Nanobody design against a Bacteroidota response regulator

The surface that the nanobody covered lay toward the C-terminal end of its target, a response regulator from Bacteroidota, and comprised an exposed strand with neighboring loops and helices. All structures and binding effects described here came from computational prediction, not from experiment.

Target sequence: MKKIAVLDDDLVVLEILEVALGNLYEVKLFDHPNKLISYLDNELPDLIVMDYLLHEKNGDLISKQIKENPVTNHIPIIMFSASILKPEIIENSKCDAYIAKPFDLAELENTIAHHLQNHS

Starting nanobody: EVQLVESGGGLVQAGGSLRLSCAASGFTYGIYLMTWYRQAPGKEREWVAAIYNDGSIYYADSVKGRFTISRDNSKNTVYLQMNSLKPEDTAVYYCNVVEQPTPNTYVFYWGQGTQVTVSS

Predicted structure:
């Protein structure tokens, strides 16, 4: 079973994603970037889903940190946000995909499946 | 399979011109955004010119008035006309393409880069 790490400071979003994804994947939830970073020191998920705008820290900085680390840089990162997609977001985050809020859960599920197929 | 092929790089004297091309193929969905980035040795990669699917065009301040981005929609090819080149324009230039599978989802692809060297 593929492992999905989800980072979002909105606990309601985390609960929705756990239910939506939990039948297909092993889901690990994080409400703070530091918890995700600590988790990555010990375990590697198959994919990370994270919110771009996190309280006190932008998700793009955390995504970039993960992608610049040789141990974790292979993990696909899907970012979701209410922000309009701009060229600087792409480079600042180094993410693989971006999903605009509000989004259909099927859009997220399809994006996850796409990126997991390319890594199996 | 998605492919991005950059071409047109080379060695040119200061004040000269080059035209870069990025031919994009293998996409299933519409292309939302095409962007040229560059990375000079020892520096972070930066965007320089972008063209959205609605025809909106944006330039970084450092290249305004010297660089022109254009797109041939029939070929899914983006061009960067670089005039009045300066030694500080020396970099590897990367094409980035954003595919839009749904109105809310964006998937990113990068080319391999093409070297531009501007001698004094």
């Amino acid at each position: 079973m593929k492992k999905i790490a989800v980072l979002d400071d909105d606990l309601v979003v985390l609960e929705i994603l756990e239910v939506a994804l939990g039948n297909l994947y092993e889901v690990k939830l994080f409400d703070h970037p530091n918890k995700l970073i600590s988790y990555l020191d010990n375990e590697l998920p198959d994919l990370i889903v994270m919110d771009y705008l996190l309280h006190e820290k932008n998700g793009d900085l955390i995504s970039k940190q993960i992608k610049e680390n040789p141990v974790t840089n292979h993990i696909p990162i899907i970012m979701f946000s209410a922000s309009i997609l701009k060229p600087e977001i792409i480079e600042n985050s180094k993410c693989d995909a971006y999903i605009a809020k509000p989004f259909d859960l099927a859009e997220l599920e399809n994006t996850i499946a796409h990126h997991l197929q390319n890594h199996s | 399979e998605v492919q991005l092929v950059e071409s047109g790089g080379g060695l040119v004297q200061a004040g000269g011109s080059l035209r870069l091309s990025c031919a994009a193929s293998g996409f299933t969905y519409g292309i939302y955004l095409m962007t040229w980035y560059r990375q000079a040795p020892g520096k972070e990669r930066e965007w320089v010119a972008a063209i959205y699917n609605d025809g909106s065009i944006y330039y970084a301040d450092s290249v305004k008035g010297r660089f022109t981005i254009s797109r041939d929609n029939s070929k899914n090819t983006v061009y960067l006309q670089m005039n009045s080149l300066k030694p500080e324009d020396t970099a590897v230039y990367y094409c980035n393409v954003v595919e839009q599978p749904t109105p809310n989802t964006y998937v990113f692809y990068w080319g391999q880069g093409t070297q531009v060297t501007v001698s004094s």

Numbering runs sequentially along each chain, without an antibody scheme. At the start, the nanobody's CDR3 ran along the target's strand, making backbone hydrogen bonds to Asp96, Tyr98 and Ala100. CDR1 and framework side chains gathered around the target's Pro87, and framework Arg45 formed a salt bridge with the target's Glu91. Each design was made from, and compared with, the best so far, called the working design.

1. N104R, in CDR3, was predicted to strengthen binding. Like the asparagine, the arginine paired its backbone with the target's Ala100, but it also packed against Ala100, Pro102, Phe103 and Glu107 and hydrogen-bonded to the Pro102 backbone. A long side chain with a positive tip probably suited this partly nonpolar, partly acidic patch. The mutation entered the working design.

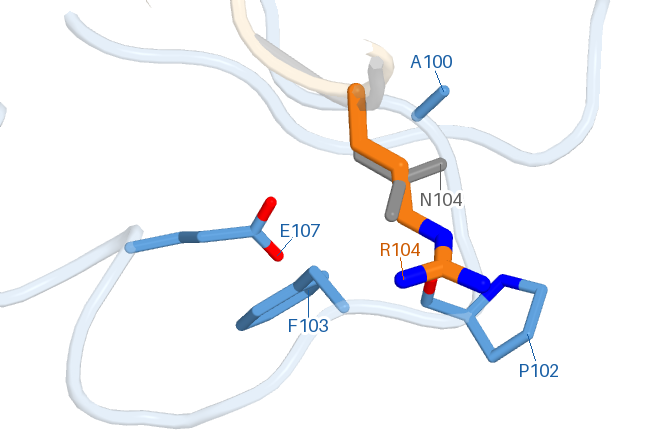
N104R beside target Ala100, Pro102, Phe103 and Glu107, with the old side chain gray, the new one orange and target residues blue. Here and below, any dashes link polar atoms that lie close in one sampled model; the text goes by what most predictions agree on, which may be fewer bonds.

2. Y52D/T105L ranked far lower. In CDR2, Tyr52 had hydrogen-bonded to the target's Leu85 backbone, while CDR3's Thr105 had rested on the target's Ile99 and Glu107. No reliable binding arrangement emerged, and neither mutation could be singled out.

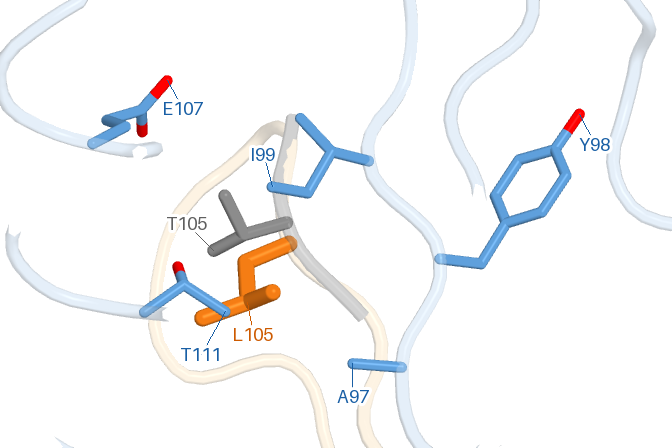
T105L with target Ile99, Glu107 and Thr111.

3. Y52W alone was inferior by the score. Tryptophan packed on the target's Pro87 but gave up the hydrogen bond to Leu85, suggesting that the tyrosine hydroxyl was worth more than a larger ring. Elsewhere, nanobody Arg104 gained a salt bridge to the target's Asp104, while framework Glu44 came near the like-charged target residue Glu68.

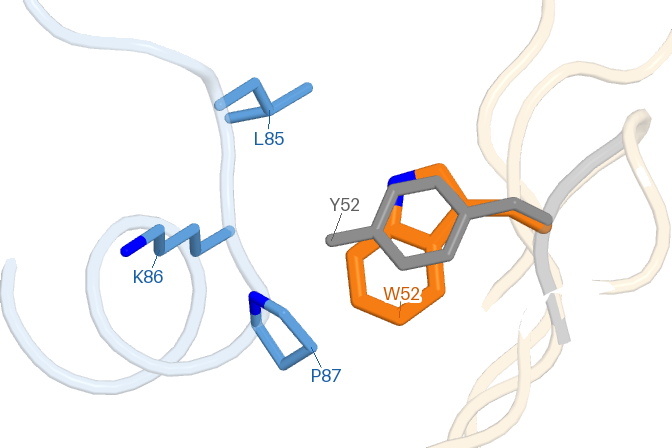
Y52W with target Leu85, Lys86 and Pro87.

4. With Y32R, in CDR1, predicted binding was greatly reduced. The tyrosine had lain against the target's Leu85, and the arginine variant could not be docked with confidence. A flexible, charged side chain was presumably a poor cover for that leucine.

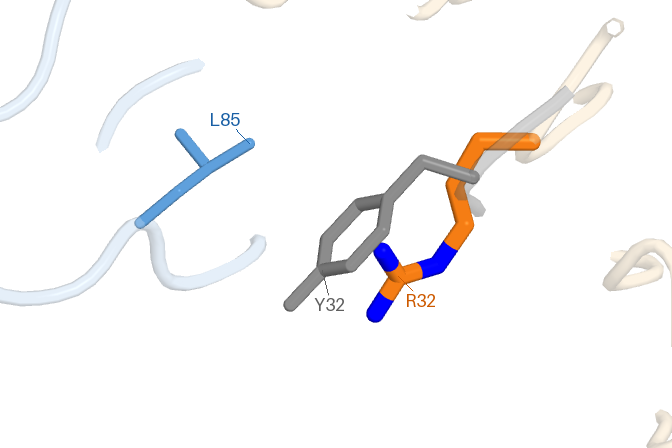
Y32R beside target Leu85.

5. A50E/R104M ranked much lower. Glu50, in CDR2, pressed on the target's Pro87, which alanine had only grazed, and nanobody Thr35 and Tyr37 lost their hold on that proline. Met104 kept its backbone bond and packing with the target's Ala100 but lost arginine's other contacts. New CDR3 hydrogen bonds to the target's Glu107 and His114 did not compensate, and either mutation could have been costly.

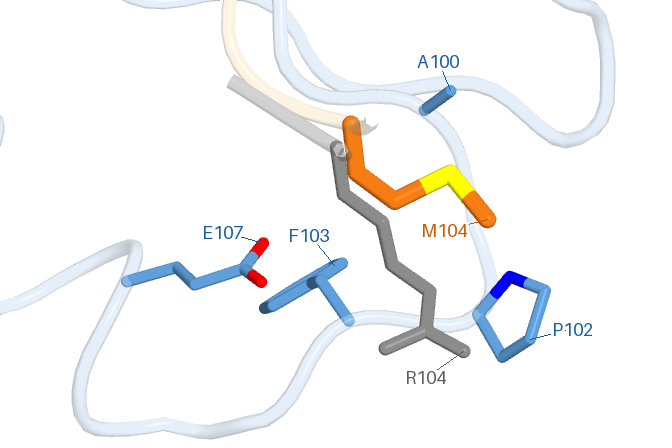
R104M with target Ala100, Pro102, Phe103 and Glu107.

6. T35F was predicted to weaken binding sharply. The small CDR1 threonine had fitted against the target's Pro87, and with phenylalanine the complex was left uncertain. There was probably no room for a ring there.

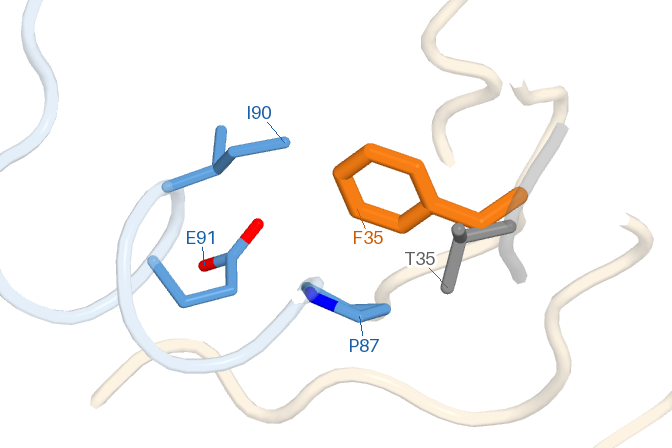
T35F with target Pro87, Ile90 and Glu91.

7. F108Y was far inferior by the score. CDR3's Phe108 had sat among the target's Leu85, Ile90, Cys95, Asp96 and Tyr98, with a backbone hydrogen bond to Asp96. The variant had no dependable placement, perhaps because this largely nonpolar hollow accommodated a hydroxyl poorly.

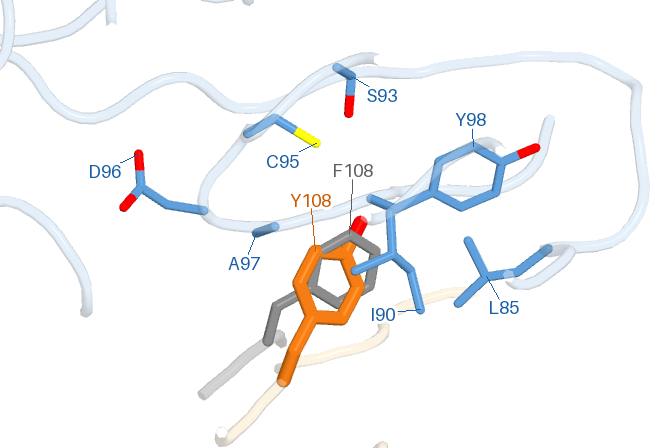
F108Y among target Leu85, Ile90, Cys95, Asp96 and Tyr98.

8. A50D/F108N also ranked far lower, without a convincing model of the complex. It put a charge beside the target's Pro87 and a small polar amide where the ring had met Leu85 and Ile90. Both were plausible liabilities, but their effects could not be separated.

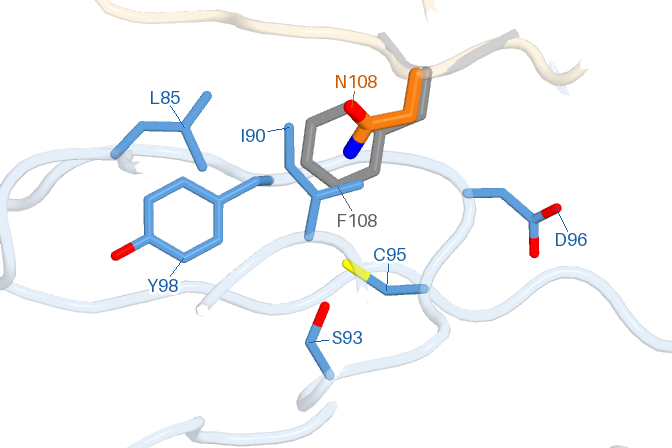
F108N laid onto the earlier design's pose, near target Leu85, Ile90 and Tyr98.

9. Y32A greatly reduced predicted binding. Alanine made no consistent contact with the target, and framework Arg45 lost its packing and salt bridge with the target's Glu91. Together with Y32R, this suggested that the ring lying on the target's Leu85 helped seat the whole nanobody.

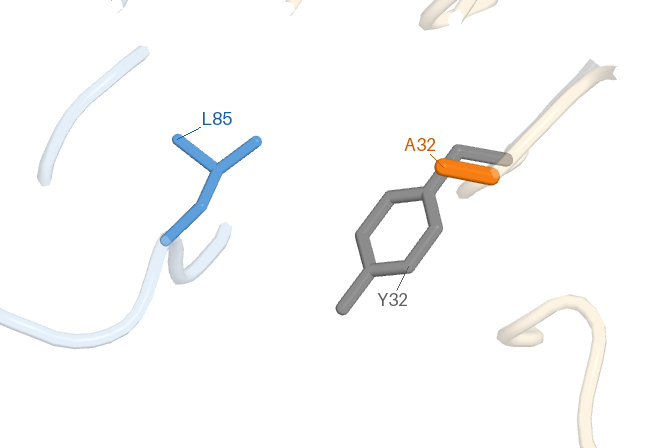
Y32A beside target Leu85.

10. T35M/V98F was much inferior by the score. Thr35 had packed on the target's Pro87, and CDR3's Val98 had brushed the target's Leu85 and Ile90. Enlarging both left no trustworthy complex, possibly through crowding.

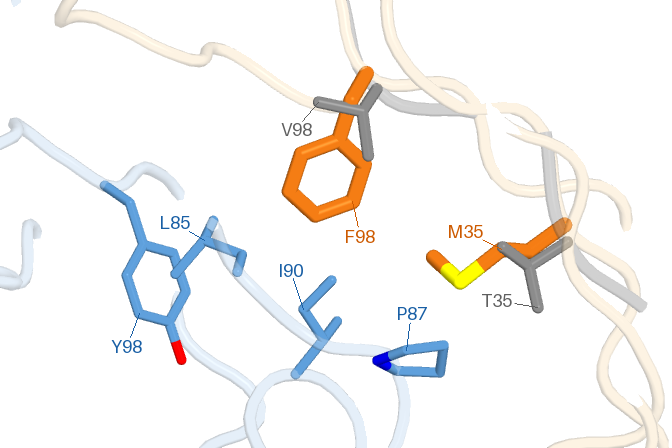
T35M/V98F with target Leu85, Pro87, Ile90 and Tyr98.

11. V107I, in CDR3, improved predicted binding. Valine had only skimmed the target's Asp96, Ala97, His114 and His115, whereas isoleucine packed against both histidines. The extra carbon apparently closed a small gap while preserving the branched shape that suits a strand. It joined N104R in the working design.

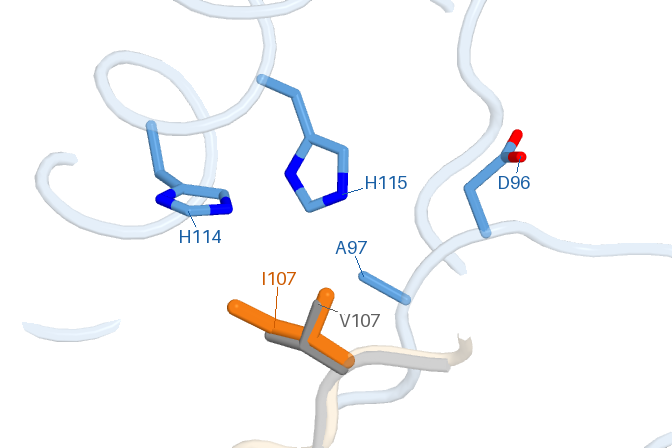
V107I with target Asp96, Ala97, His114 and His115.

12. A50Q ranked lower. Glutamine made no more than alanine's glancing contact with the target's Pro87, while nanobody Thr35 and Tyr37 lost their contacts there, including Tyr37's hydrogen bond to the proline backbone. The same losses had accompanied Glu50, so a longer side chain probably disturbed this cluster even without a charge.

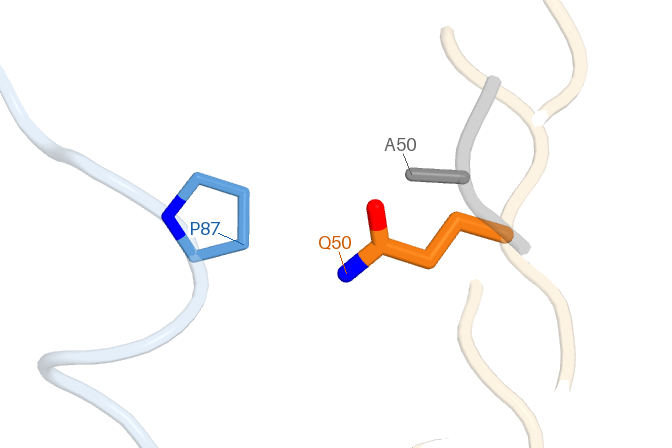
A50Q beside target Pro87.

13. Y52F/N96L was predicted to weaken binding severely, and its docking was unresolved. In the working design's model, Tyr52 only lightly touched the target's Leu85, Lys86 and Pro87, as CDR3's Asn96 did the target's Ile90. Both mutations removed polar groups, but such faint contacts did not explain so large a drop.

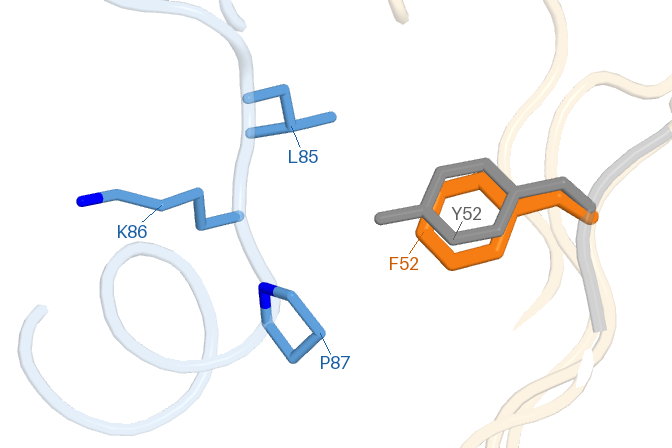
Y52F with target Leu85, Lys86 and Pro87.

14. For Y106L/Y109E, both in CDR3, predicted binding was much reduced. Tyr106 had packed on the target's Leu85 and Tyr98 and paired its backbone with the latter, while Tyr109 had just reached the target's His114. No credible pose remained. Losing the Tyr106 ring seemed the likelier cause, though it was not tested alone.

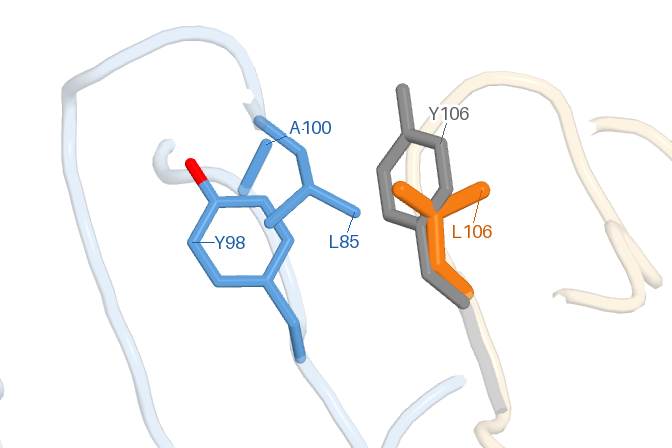
Y106L with target Leu85, Tyr98 and Ala100.

15. T105Y/I107N ranked far lower. Tyr105 lay on the target's Thr111 instead of Ile99 and Glu107, and Asn107 exchanged packing on the target's histidines for a hydrogen bond to His115. Nanobody Arg104 also lost its packing on the target's Phe103 and Glu107. Compact, branched side chains seemed better suited to this stretch.

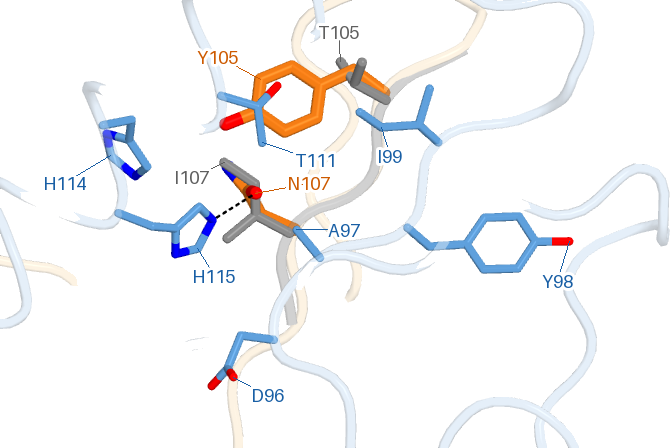
T105Y/I107N with target Ile99, Thr111, His114 and His115.

16. F108Y, now made alongside Ile107, was again far inferior by the score. This time tyrosine occupied the hollow by the target's Leu85, Ile90, Cys95 and Tyr98 and kept the backbone bond to Asp96. However, framework Arg45 lost its salt bridge to the target's Glu91, hinting that making room for the hydroxyl shifted the nanobody.

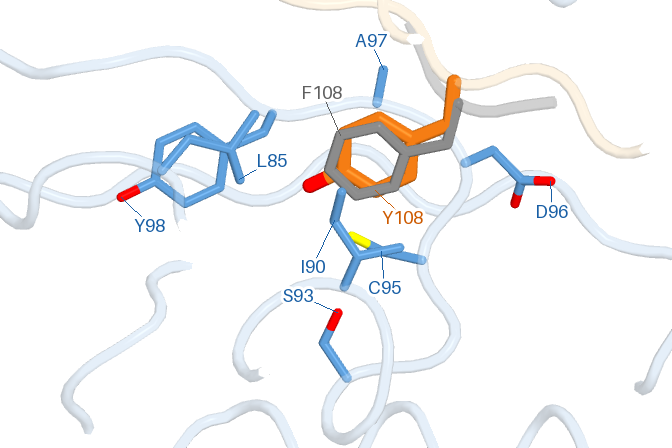
F108Y among target Leu85, Ile90, Cys95, Ala97 and Tyr98.

17. T105V/F108P was superior by the score. Val105 stayed on the target's Glu107 but left Ile99. Pro108 packed only on the target's Asp96 and Tyr98 and, lacking an amide hydrogen, gave up the backbone bond. Nanobody Val98 settled onto the target's Leu85, while Tyr37 and Ile107 lost packing on the target's Ile90 and His114, respectively. These contacts did not account for the gain. Proline may have stiffened CDR3 in a useful shape, but neither mutation was isolated. Both entered the working design.

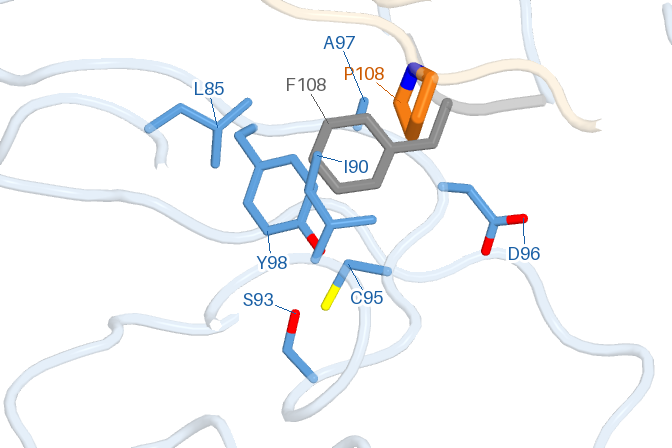
F108P with target Leu85, Ile90, Asp96 and Tyr98.

18. L33E/Y52W was predicted to weaken binding greatly, with no well-defined complex. CDR1's Leu33 had packed on the target's Pro87, and Tyr52 had bonded to the target's Leu85 backbone. Tryptophan alone had been unfavorable earlier, and a charge against the proline probably added to the cost.

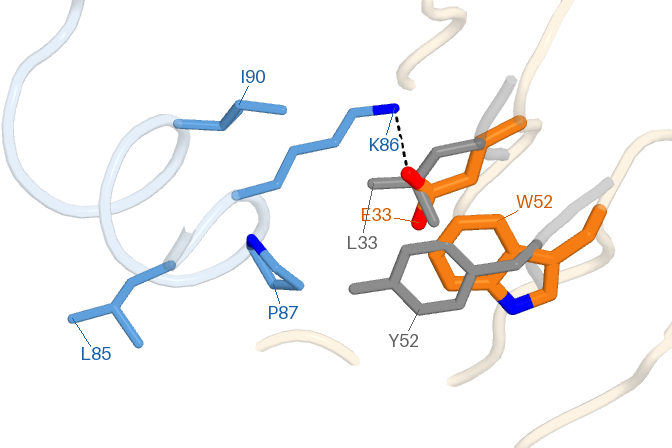
L33E/Y52W with target Leu85, Lys86, Pro87 and Ile90.

19. T102L/V105I, both in CDR3, ranked lower. Leu102 still packed on the target's Glu107 but could not make threonine's hydrogen bond to it. Ile105 added contact with the target's Ile99, while nanobody Val98 came off the target's Leu85. The lost hydrogen bond may have outweighed the added packing, though the mutations were only tested together.

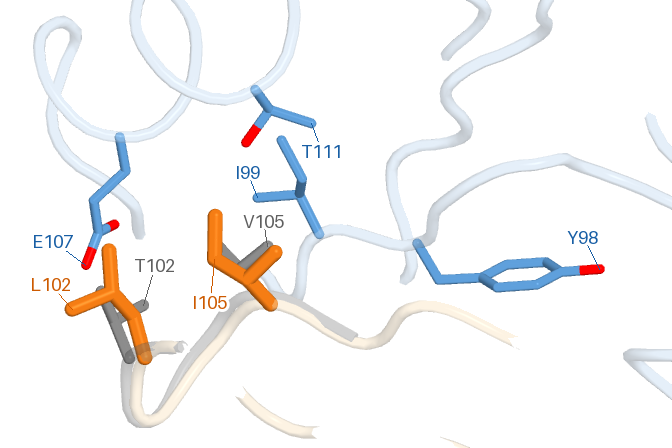
T102L/V105I with target Tyr98, Ile99, Glu107 and Thr111.

Design 17, carrying N104R/T105V/V107I/F108P, was the best overall. It ranked far higher than the start, and its interface was predicted with confidence.

Final nanobody: EVQLVESGGGLVQAGGSLRLSCAASGFTYGIYLMTWYRQAPGKEREWVAAIYNDGSIYYADSVKGRFTISRDNSKNTVYLQMNSLKPEDTAVYYCNVVEQPTPRVYIPYWGQGTQVTVSS

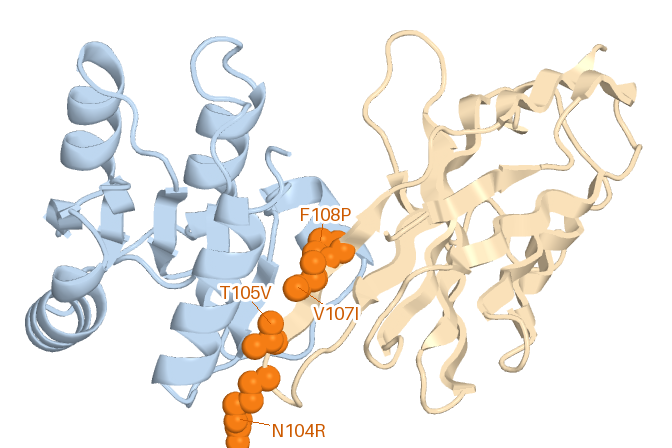
The final complex, with the target pale blue, the nanobody pale orange and side chains that differ from the start as orange spheres.

For this target, the predictions favored a CDR3 that paired its backbone with the target's Tyr98 and Ala100. Along that loop they favored threonine at 102 to hydrogen-bond with the target's Glu107, arginine at 104 to reach its Pro102 and Phe103, tyrosine at 106 over its Leu85 and Tyr98, and isoleucine at 107 against its His115. Valine at 105 and proline at 108 were favored as a pair.

Around the target's Leu85 and Pro87, the predictions favored keeping the nanobody's original residues: tyrosines at 32 and 52, nonpolar Leu33, small side chains at 35 and 50, and framework Tyr37 and Trp47. Framework Arg45 and Trp110 completed the site against the target's Glu91 and Ile90, respectively. The changes to avoid, as modelled, were added bulk or charge around the target's Pro87, loss of tyrosine at nanobody positions 32 or 52, and a polar side chain at nanobody position 108.